The residue to notice first in this site is a tryptophan. It sits on a helix of the target, a phage protein from Ligilactobacillus, and offers a broad aromatic face with acidic residues close by. The binder is a 94-residue helical minibinder. Every structure and every binding effect described here is computed; none has been measured.

Target sequence: MDWEKFFKDVMNWMNAANIMLKNYPIDSAEYWKWVIDTTGRIEKRYDGHPLVVGIMVAIIRYQDEIAQDMIAKKESENAGVGV

Starting binder sequence: SETRVERYARARRRGEEAEPRARRFLRGPEGAEFLRPLRRFARRAQRAVRRAENGEETEEEREAFGEDPRAAAQFLALLIRELERLAAAPDEEQ

Co-folded model of the target and the binder:
């Protein structure tokens, strides 16, 4: 297993995600379709290696935590104000 | 179309299915061969943050960690912590 190639793939993913987030909110369906599709492609590249799958899912979990924090903050600030 | 929550739940279930095997790999010799270079890479990201703060970031660091090396360093630290949690779990899945 070439783990350094995998880390490069993960960092390339992170850079692409930052670009996607400039165009799509983190809680948007468009962003999440992209997240799931691209992490799935990486998992397939490494033949579904269990550690690779676990890492990609951990990445997705952190994205979900950020999205949930954003949604909770918006709901706490009240619906309808400027949004 | 499928929502964020539905997509995440499917991915989470996939990860739960992989966790016992991933934990086994992390606890075995393959885990050390994985975690050592990952930790080295995370230390490179931390150095890239310091160099960027001093206006000294190299092209290699920008290629490796993108335009925001602080975000990259934070992500790698969180990833390492999550993997260490998974590997250190008591005999149940955590």
């Amino acid at each position: 297993m070439d783990w350094e190639k995998f880390f490069k793939d993960v960092m390339n993913w992170m850079n692409a995600a930052n670009i996607m987030l400039k165009n799509y909110p983190i809680d948007s369906a468009e962003y999440w379709k992209w997240v799931i599709d691209t992490t799935g492609r990486i998992e397939k590249r490494y033949d579904g290696h269990p550690l690779v799958v676990g890492i990609m899912v951990a990445i997705i979990r952190y994205q979900d935590e950020i999205a949930q924090d954003m949604i909770a903050k918006k709901e706490s600030e009240n619906a309808g104000v400027g949004v | 179309s499928e929502t964020r929550v539905e997509r995440y739940a499917r991915a989470r279930r996939r990860g739960e299915e992989a966790e016992p095997r991933a934990r086994r790999f992390l606890r075995g010799p393959e885990g050390a061969e994985f975690l050592r270079p990952l930790r080295r890479f995370a230390r490179r990201a931390q150095r890239a943050v310091r160099r960027a703060e001093n206006g000294e970031e190299t092209e290699e660091e920008r290629e490796a960690f993108g335009e925001d090396p602080r975000a990259a360093a934070q992500f790698l630290a969180l990833l390492i912590r999550e993997l260490e949690r998974l590997a250190a779990a008591p005999d149940e899945e955590q």

The tryptophan is the target's Trp32. In the starting model, the binder's first helix runs past it: Arg4, Arg7 and Tyr8 all touch it, and Arg4 also forms a salt bridge with the target's Asp64. Further along that helix, Arg14 pairs with the target's Glu43, and Ala22 and Leu26 rest on Leu51. The binder's second helix places Phe34, Pro37, Leu38 and Phe41 around the target's Phe7. Its fourth helix brings Phe75, Leu76, Leu78, Leu79, Glu82 and Leu83 to a largely nonpolar surface that includes Met11, Ile55 and Tyr62. Each candidate below is compared with the running best, which at first is the starting design.

The first candidate carries R14M, in the middle of the binder's helix 1. Arg14 forms a salt bridge with the target's Glu43 and leans on Val53. The candidate underperforms in silico, so the starting design remains the running best. The model gives no reliable placement for Met14, so its new contacts can't be read. A likely factor is charge: methionine is nonpolar and cannot pair with Glu43.

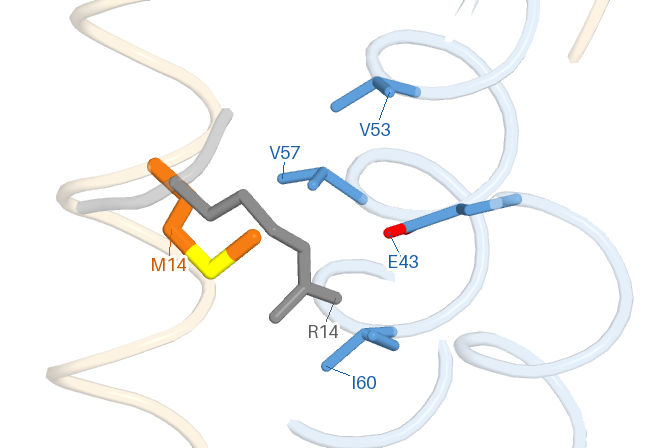
R14M on the binder, with the target's Glu43, Val53, Val57 and Ile60; the old side chain is gray, the new one orange and the target's residues blue. Here and below, any dashes link polar atoms that lie close in one sampled model; a bond that most other predictions lack is treated as absent in the text.

L79M is on helix 4, where the binder's Leu79 packs against the target's Ile55. The mutation is computed to be neutral, and the running best is unchanged. Met79 still rests on Ile55. Both side chains are nonpolar and similar in size, which probably explains why so little changes.

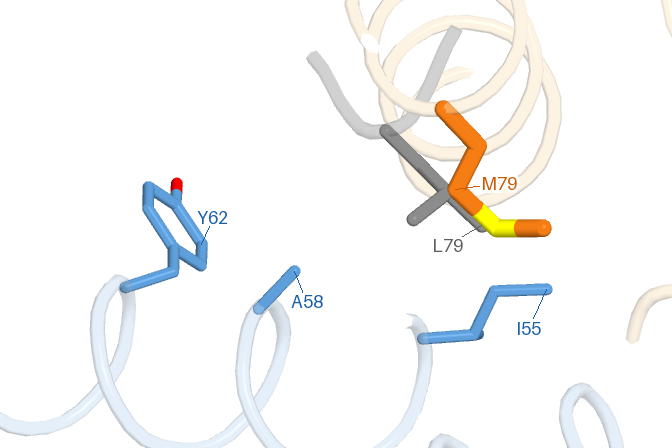
L79M on the binder, with the target's Ile55, Ala58 and Tyr62.

R7Y returns to helix 1. Arg7 lies across the target's Trp32, Lys33 and Ile36. In silico this candidate performs on a par with the running best, which stays in place. Tyr7 covers the same three residues, and the binder's Thr3 picks up a contact with the target's Ala29. Arg7 has no salt bridge here, so giving up its charge may cost little.

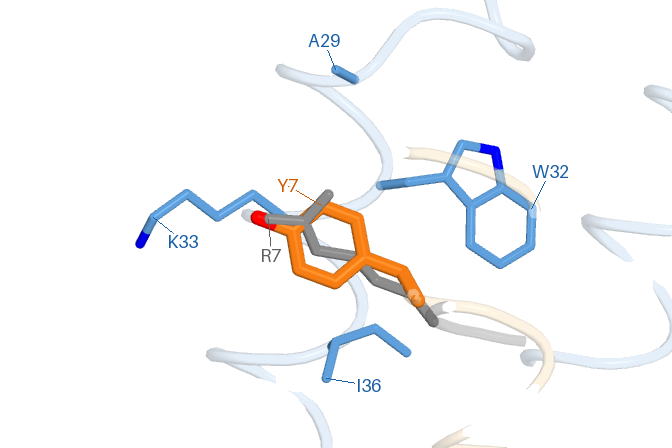
R7Y on the binder, with the target's Ala29, Trp32, Lys33 and Ile36.

A22L enlarges a small residue near the end of helix 1, where the binder's Ala22 sits against the target's Leu51. More nonpolar surface might seem welcome beside a leucine. The candidate nevertheless underperforms in silico and is not carried forward. Leu22 is not placed with confidence, so the contacts don't settle the matter; the likeliest inference is that the space suits a small side chain better than a bulky one.

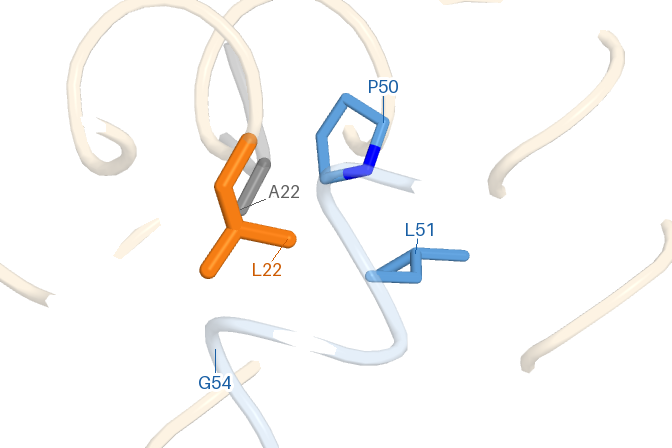
A22L on the binder, with the target's Pro50, Leu51 and Gly54.

G66A is in a loop of the binder, where Gly66 only grazes the target's Asn15. The computed effect is negligible, and the running best is kept. Ala66 does settle against Asn15, but elsewhere the binder's Leu83 loses its contact with the target's Ile55. One small contact gained and another lost fits a level result, though the contacts alone can't prove that they cancel.

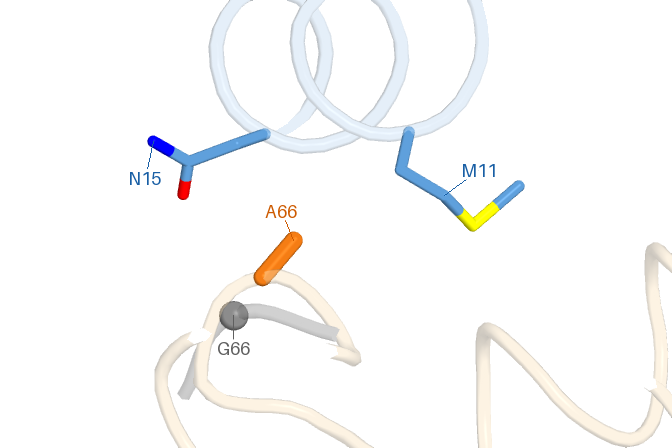
G66A on the binder, with the target's Met11 and Asn15.

E82D shortens an acidic side chain on helix 4. The binder's Glu82 forms a salt bridge with the target's Arg61. This candidate outperforms the running best by a large margin in silico and replaces it. Asp82 keeps the salt bridge and adds a hydrogen bond to the target's Tyr62, while the binder's Ala22 gains contact with Pro50. The likely reason is that the shorter acid retains its charge and can serve both polar partners.

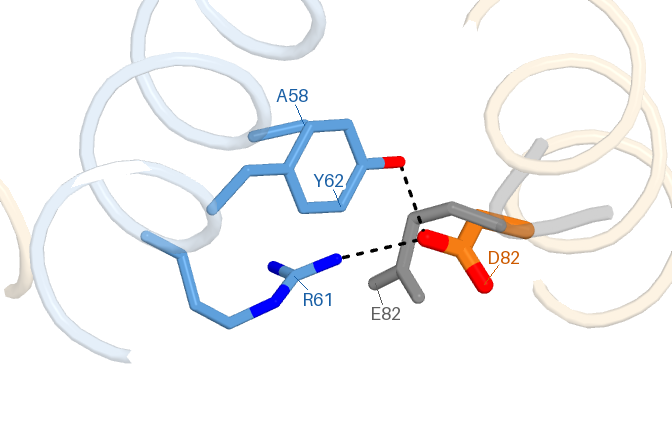
E82D on the binder, with the target's Ala58, Arg61 and Tyr62.

The next candidate adds F75K to the design that now carries Asp82. Phe75, on helix 4, is surrounded by the target's Val10, Met11, Met14, Ile59 and Tyr62. The mutation is computed to be strongly unfavorable, and the running best stands. No dependable position emerges for Lys75. A charged side chain is poorly matched to such a nonpolar setting, which probably accounts for much of the predicted loss.

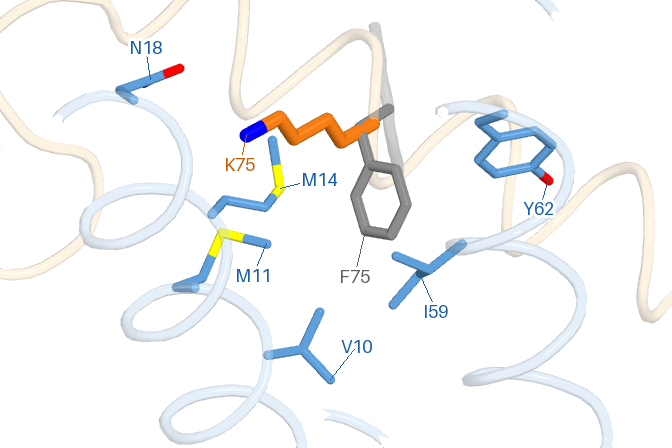
F75K, laid onto the earlier design's pose, with the target's Val10, Met11, Met14, Asn18, Ile59 and Tyr62.

R4F tests the start of helix 1. The binder's Arg4 touches the target's Asp27, Trp32 and Ala67 and forms a salt bridge with Asp64. Phenylalanine could in principle suit the tryptophan, yet the candidate underperforms heavily in silico and is dropped. The model does not settle on a trustworthy position for Phe4. The simplest inference is that an uncharged ring cannot replace arginine's attraction to Asp64.

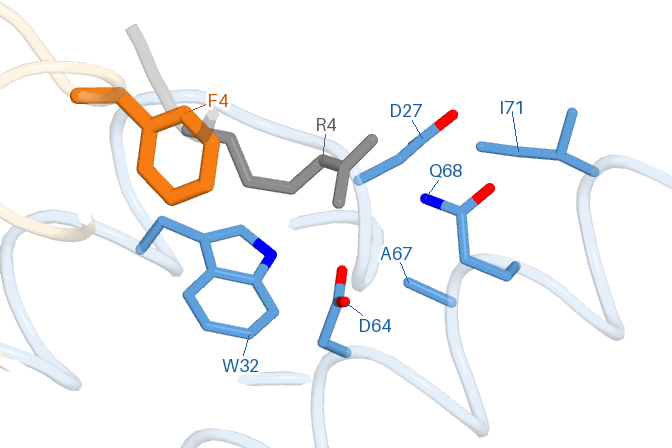
R4F on the binder, with the target's Asp27, Trp32, Asp64, Ala67, Gln68 and Ile71.

R4P makes a different replacement at the same position, again giving up Arg4's salt bridge with Asp64 and its packing on Asp27, Trp32 and Ala67. It too is computed to be highly unfavorable, and the running best holds. Pro4 has no confident placement either. Phenylalanine and proline differ greatly in shape but both lack the positive charge, so its loss is a reasonable shared explanation.

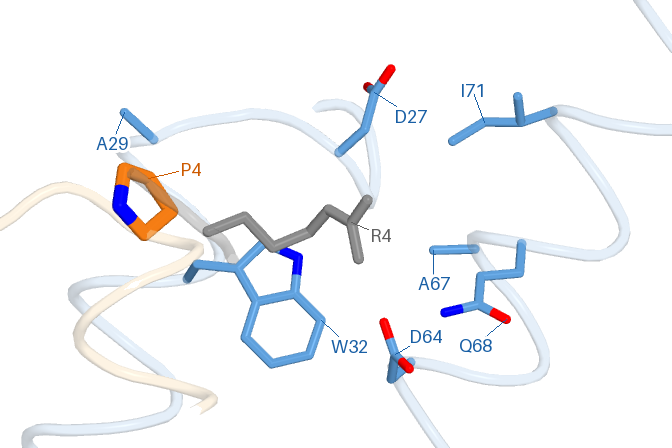
R4P on the binder, with the target's Asp27, Ala29, Trp32, Asp64, Ala67, Gln68 and Ile71.

P37S is on helix 2. In the running best, the binder's Pro37 makes only slight contact with the target's Phe7. The candidate is computed to be much more favorable than its predecessor, so Ser37 joins Asp82 in the running best. Ser37 now packs against Phe7. That closer contact may contribute, but one small side chain touching one ring does not explain so large a predicted gain.

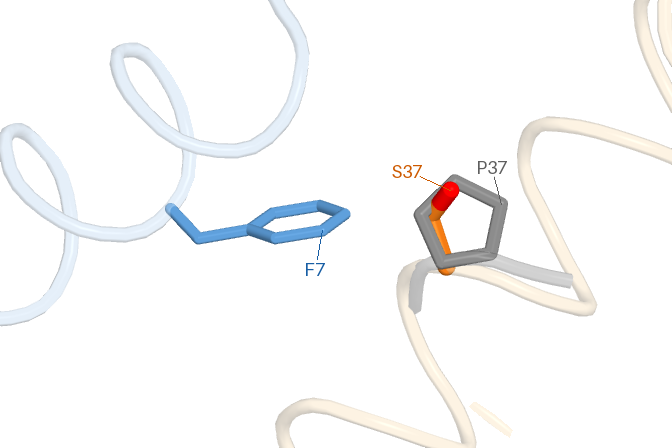
P37S on the binder, with the target's Phe7.

Q46E also lies on helix 2, at a position where the binder's Gln46 has no lasting contact with the target. In silico the candidate is indistinguishable from the running best, which is retained. Glu46 makes no lasting contact either. The added negative charge apparently has no close partner on the target, in keeping with the flat result.

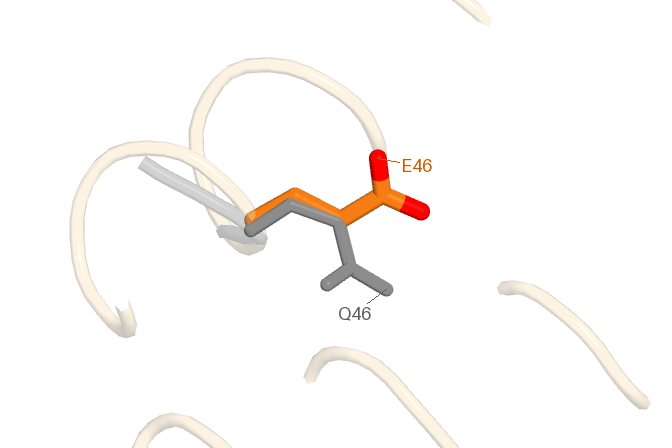
Q46E on the binder, where no target residue is close enough to be drawn.

F34H changes an aromatic residue on helix 2. The binder's Phe34 touches the target's Trp3, Phe7, Leu51 and Ile55. The candidate greatly underperforms in silico, and the running best survives. His34 still packs on Trp3 and gains a hydrogen bond to it, but its contacts with Phe7, Leu51 and Ile55 are gone, as is Ser37's contact with Phe7. Histidine is aromatic but more polar, which probably suits this nonpolar group less well.

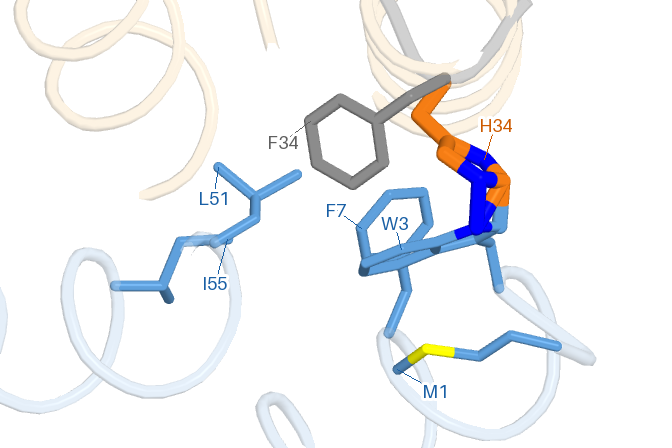
F34H on the binder, with the target's Met1, Trp3, Phe7, Leu51 and Ile55.

F25Y adds a hydroxyl group to an aromatic ring on helix 1. The binder's Phe25 packs against the target's Trp3, His49 and Leu51. This candidate comes out level with the running best in silico, and nothing is carried forward. Tyr25 touches the same three residues. Keeping the ring probably preserves most of what matters here.

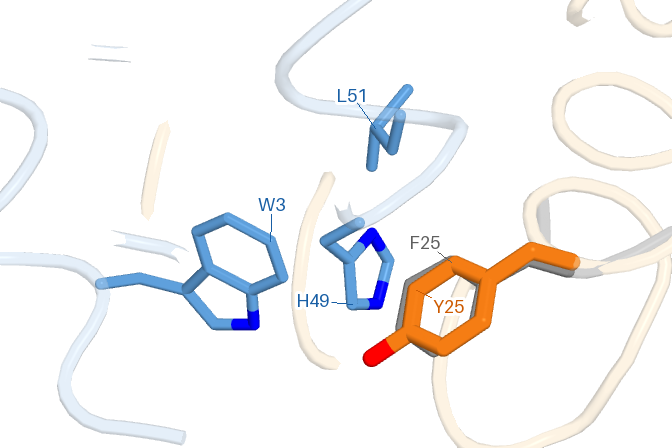
F25Y on the binder, with the target's Trp3, His49 and Leu51.

F41I replaces a ring with a smaller, branched side chain on helix 2. The binder's Phe41 packs on the target's Phe7 and Met11. The mutation is computed to be severely unfavorable, leaving the running best as it was. Ile41 keeps Phe7 but loses Met11, and Ser37 no longer rests on Phe7. Although isoleucine is nonpolar, its smaller size probably leaves this area less well filled.

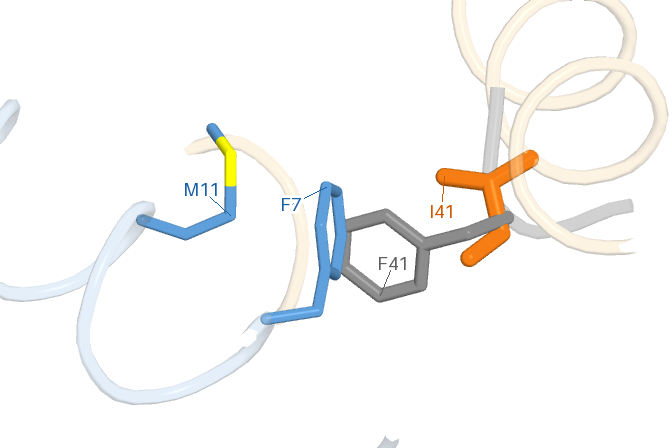
F41I on the binder, with the target's Phe7 and Met11.

F41E puts a negative charge in the same place, between the target's Phe7 and Met11. It underperforms by a wide margin in silico and is not kept. Glu41 has no steady contact with the target; Ser37 also loses Phe7, and Arg4 loses its contact with Asp27. An acid has little to gain beside two nonpolar side chains, a plausible source of the predicted penalty.

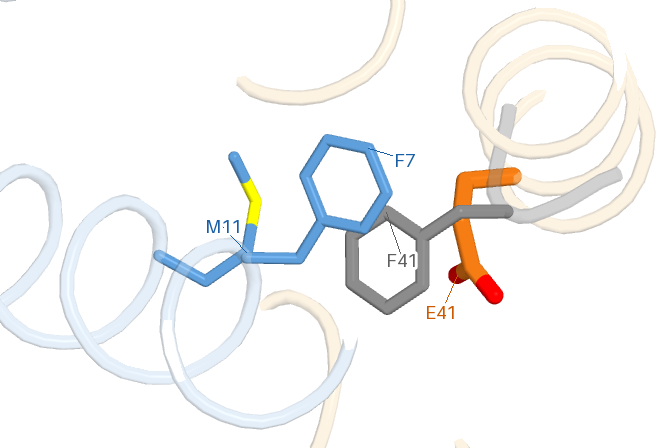
F41E on the binder, with the target's Phe7 and Met11.

L78F enlarges a nonpolar side chain on helix 4, where the binder's Leu78 packs on the target's Tyr62. Ring against ring might look attractive, but the candidate is computed to be far less favorable than the running best, which remains. Phe78 still meets Tyr62. Around it, however, Asp82 loses its hydrogen bond to Tyr62 and Phe75 loses Met11. The larger side chain may be disturbing its neighbors.

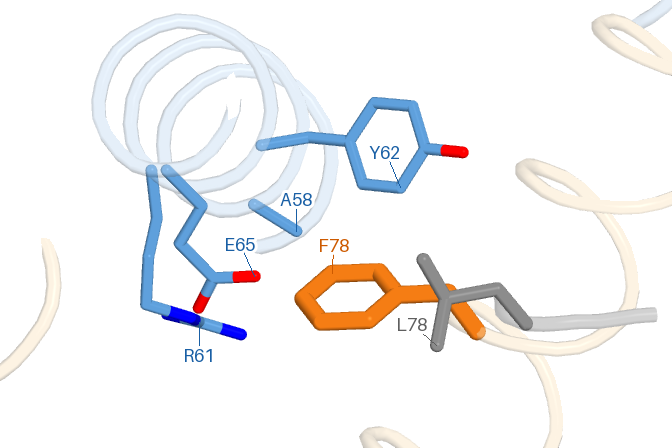
L78F on the binder, with the target's Ala58, Arg61, Tyr62 and Glu65.

R21S trims a long, charged side chain on helix 1. The binder's Arg21 packs on the target's Pro50 and has no salt bridge. In silico the mutation makes no appreciable difference, and the running best is left unchanged. Ser21 still contacts Pro50. With no charged partner to lose, the swap may simply cost little.

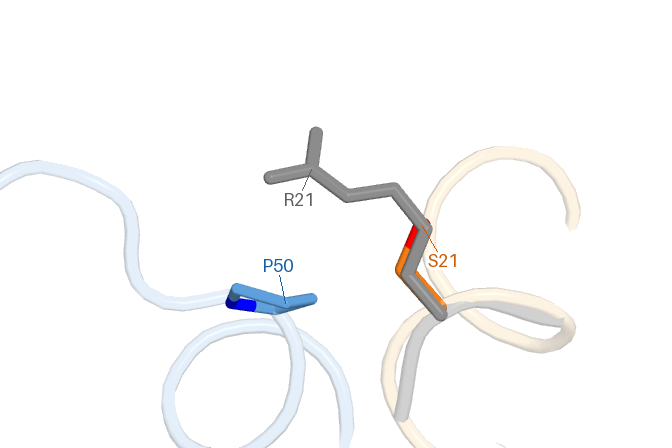
R21S on the binder, with the target's Pro50.

The overall best is therefore the starting design with E82D + P37S, predicted to be far better than the start.

Final binder sequence: SETRVERYARARRRGEEAEPRARRFLRGPEGAEFLRSLRRFARRAQRAVRRAENGEETEEEREAFGEDPRAAAQFLALLIRDLERLAAAPDEEQ

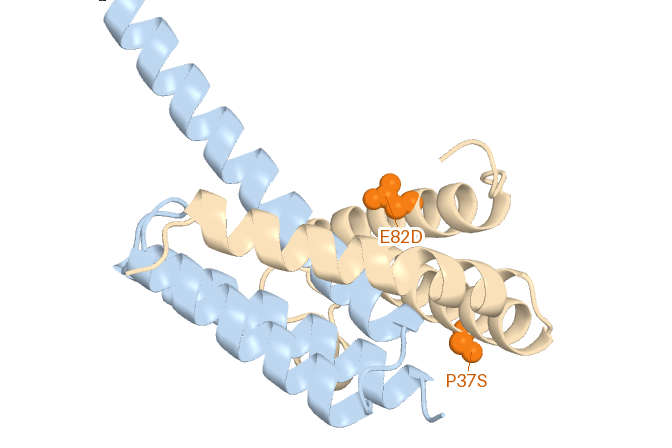
The whole final complex, with the target pale blue, the binder pale orange, and the side chains that differ from the start shown as orange spheres.

What does this target want from a binder? The predictions favor charge where the target offers a partner: arginine at binder position 4 for Asp64, arginine at 14 for Glu43, and an acid at 82 for Arg61, with aspartate preferred over glutamate because it also reaches Tyr62. Around Phe7, Met11 and the nearby nonpolar residues, they favor phenylalanine at 34, 41 and 75. Avoid charge at 41 and 75, histidine at 34, and the smaller isoleucine at 41.

Size matters as well. Position 22 favors alanine over leucine, and 78 favors leucine over phenylalanine. Serine is preferred to proline at 37, for reasons the contacts only partly show. Other positions look more tolerant: tyrosine is accepted at 7 and 25, methionine at 79, serine at 21 and alanine at 66, while glutamate at 46 neither touches the target nor changes the prediction. Tyr8, Leu26, Leu38 and Leu76 also line the modelled interface, but no substitution was tried there, so their importance remains open.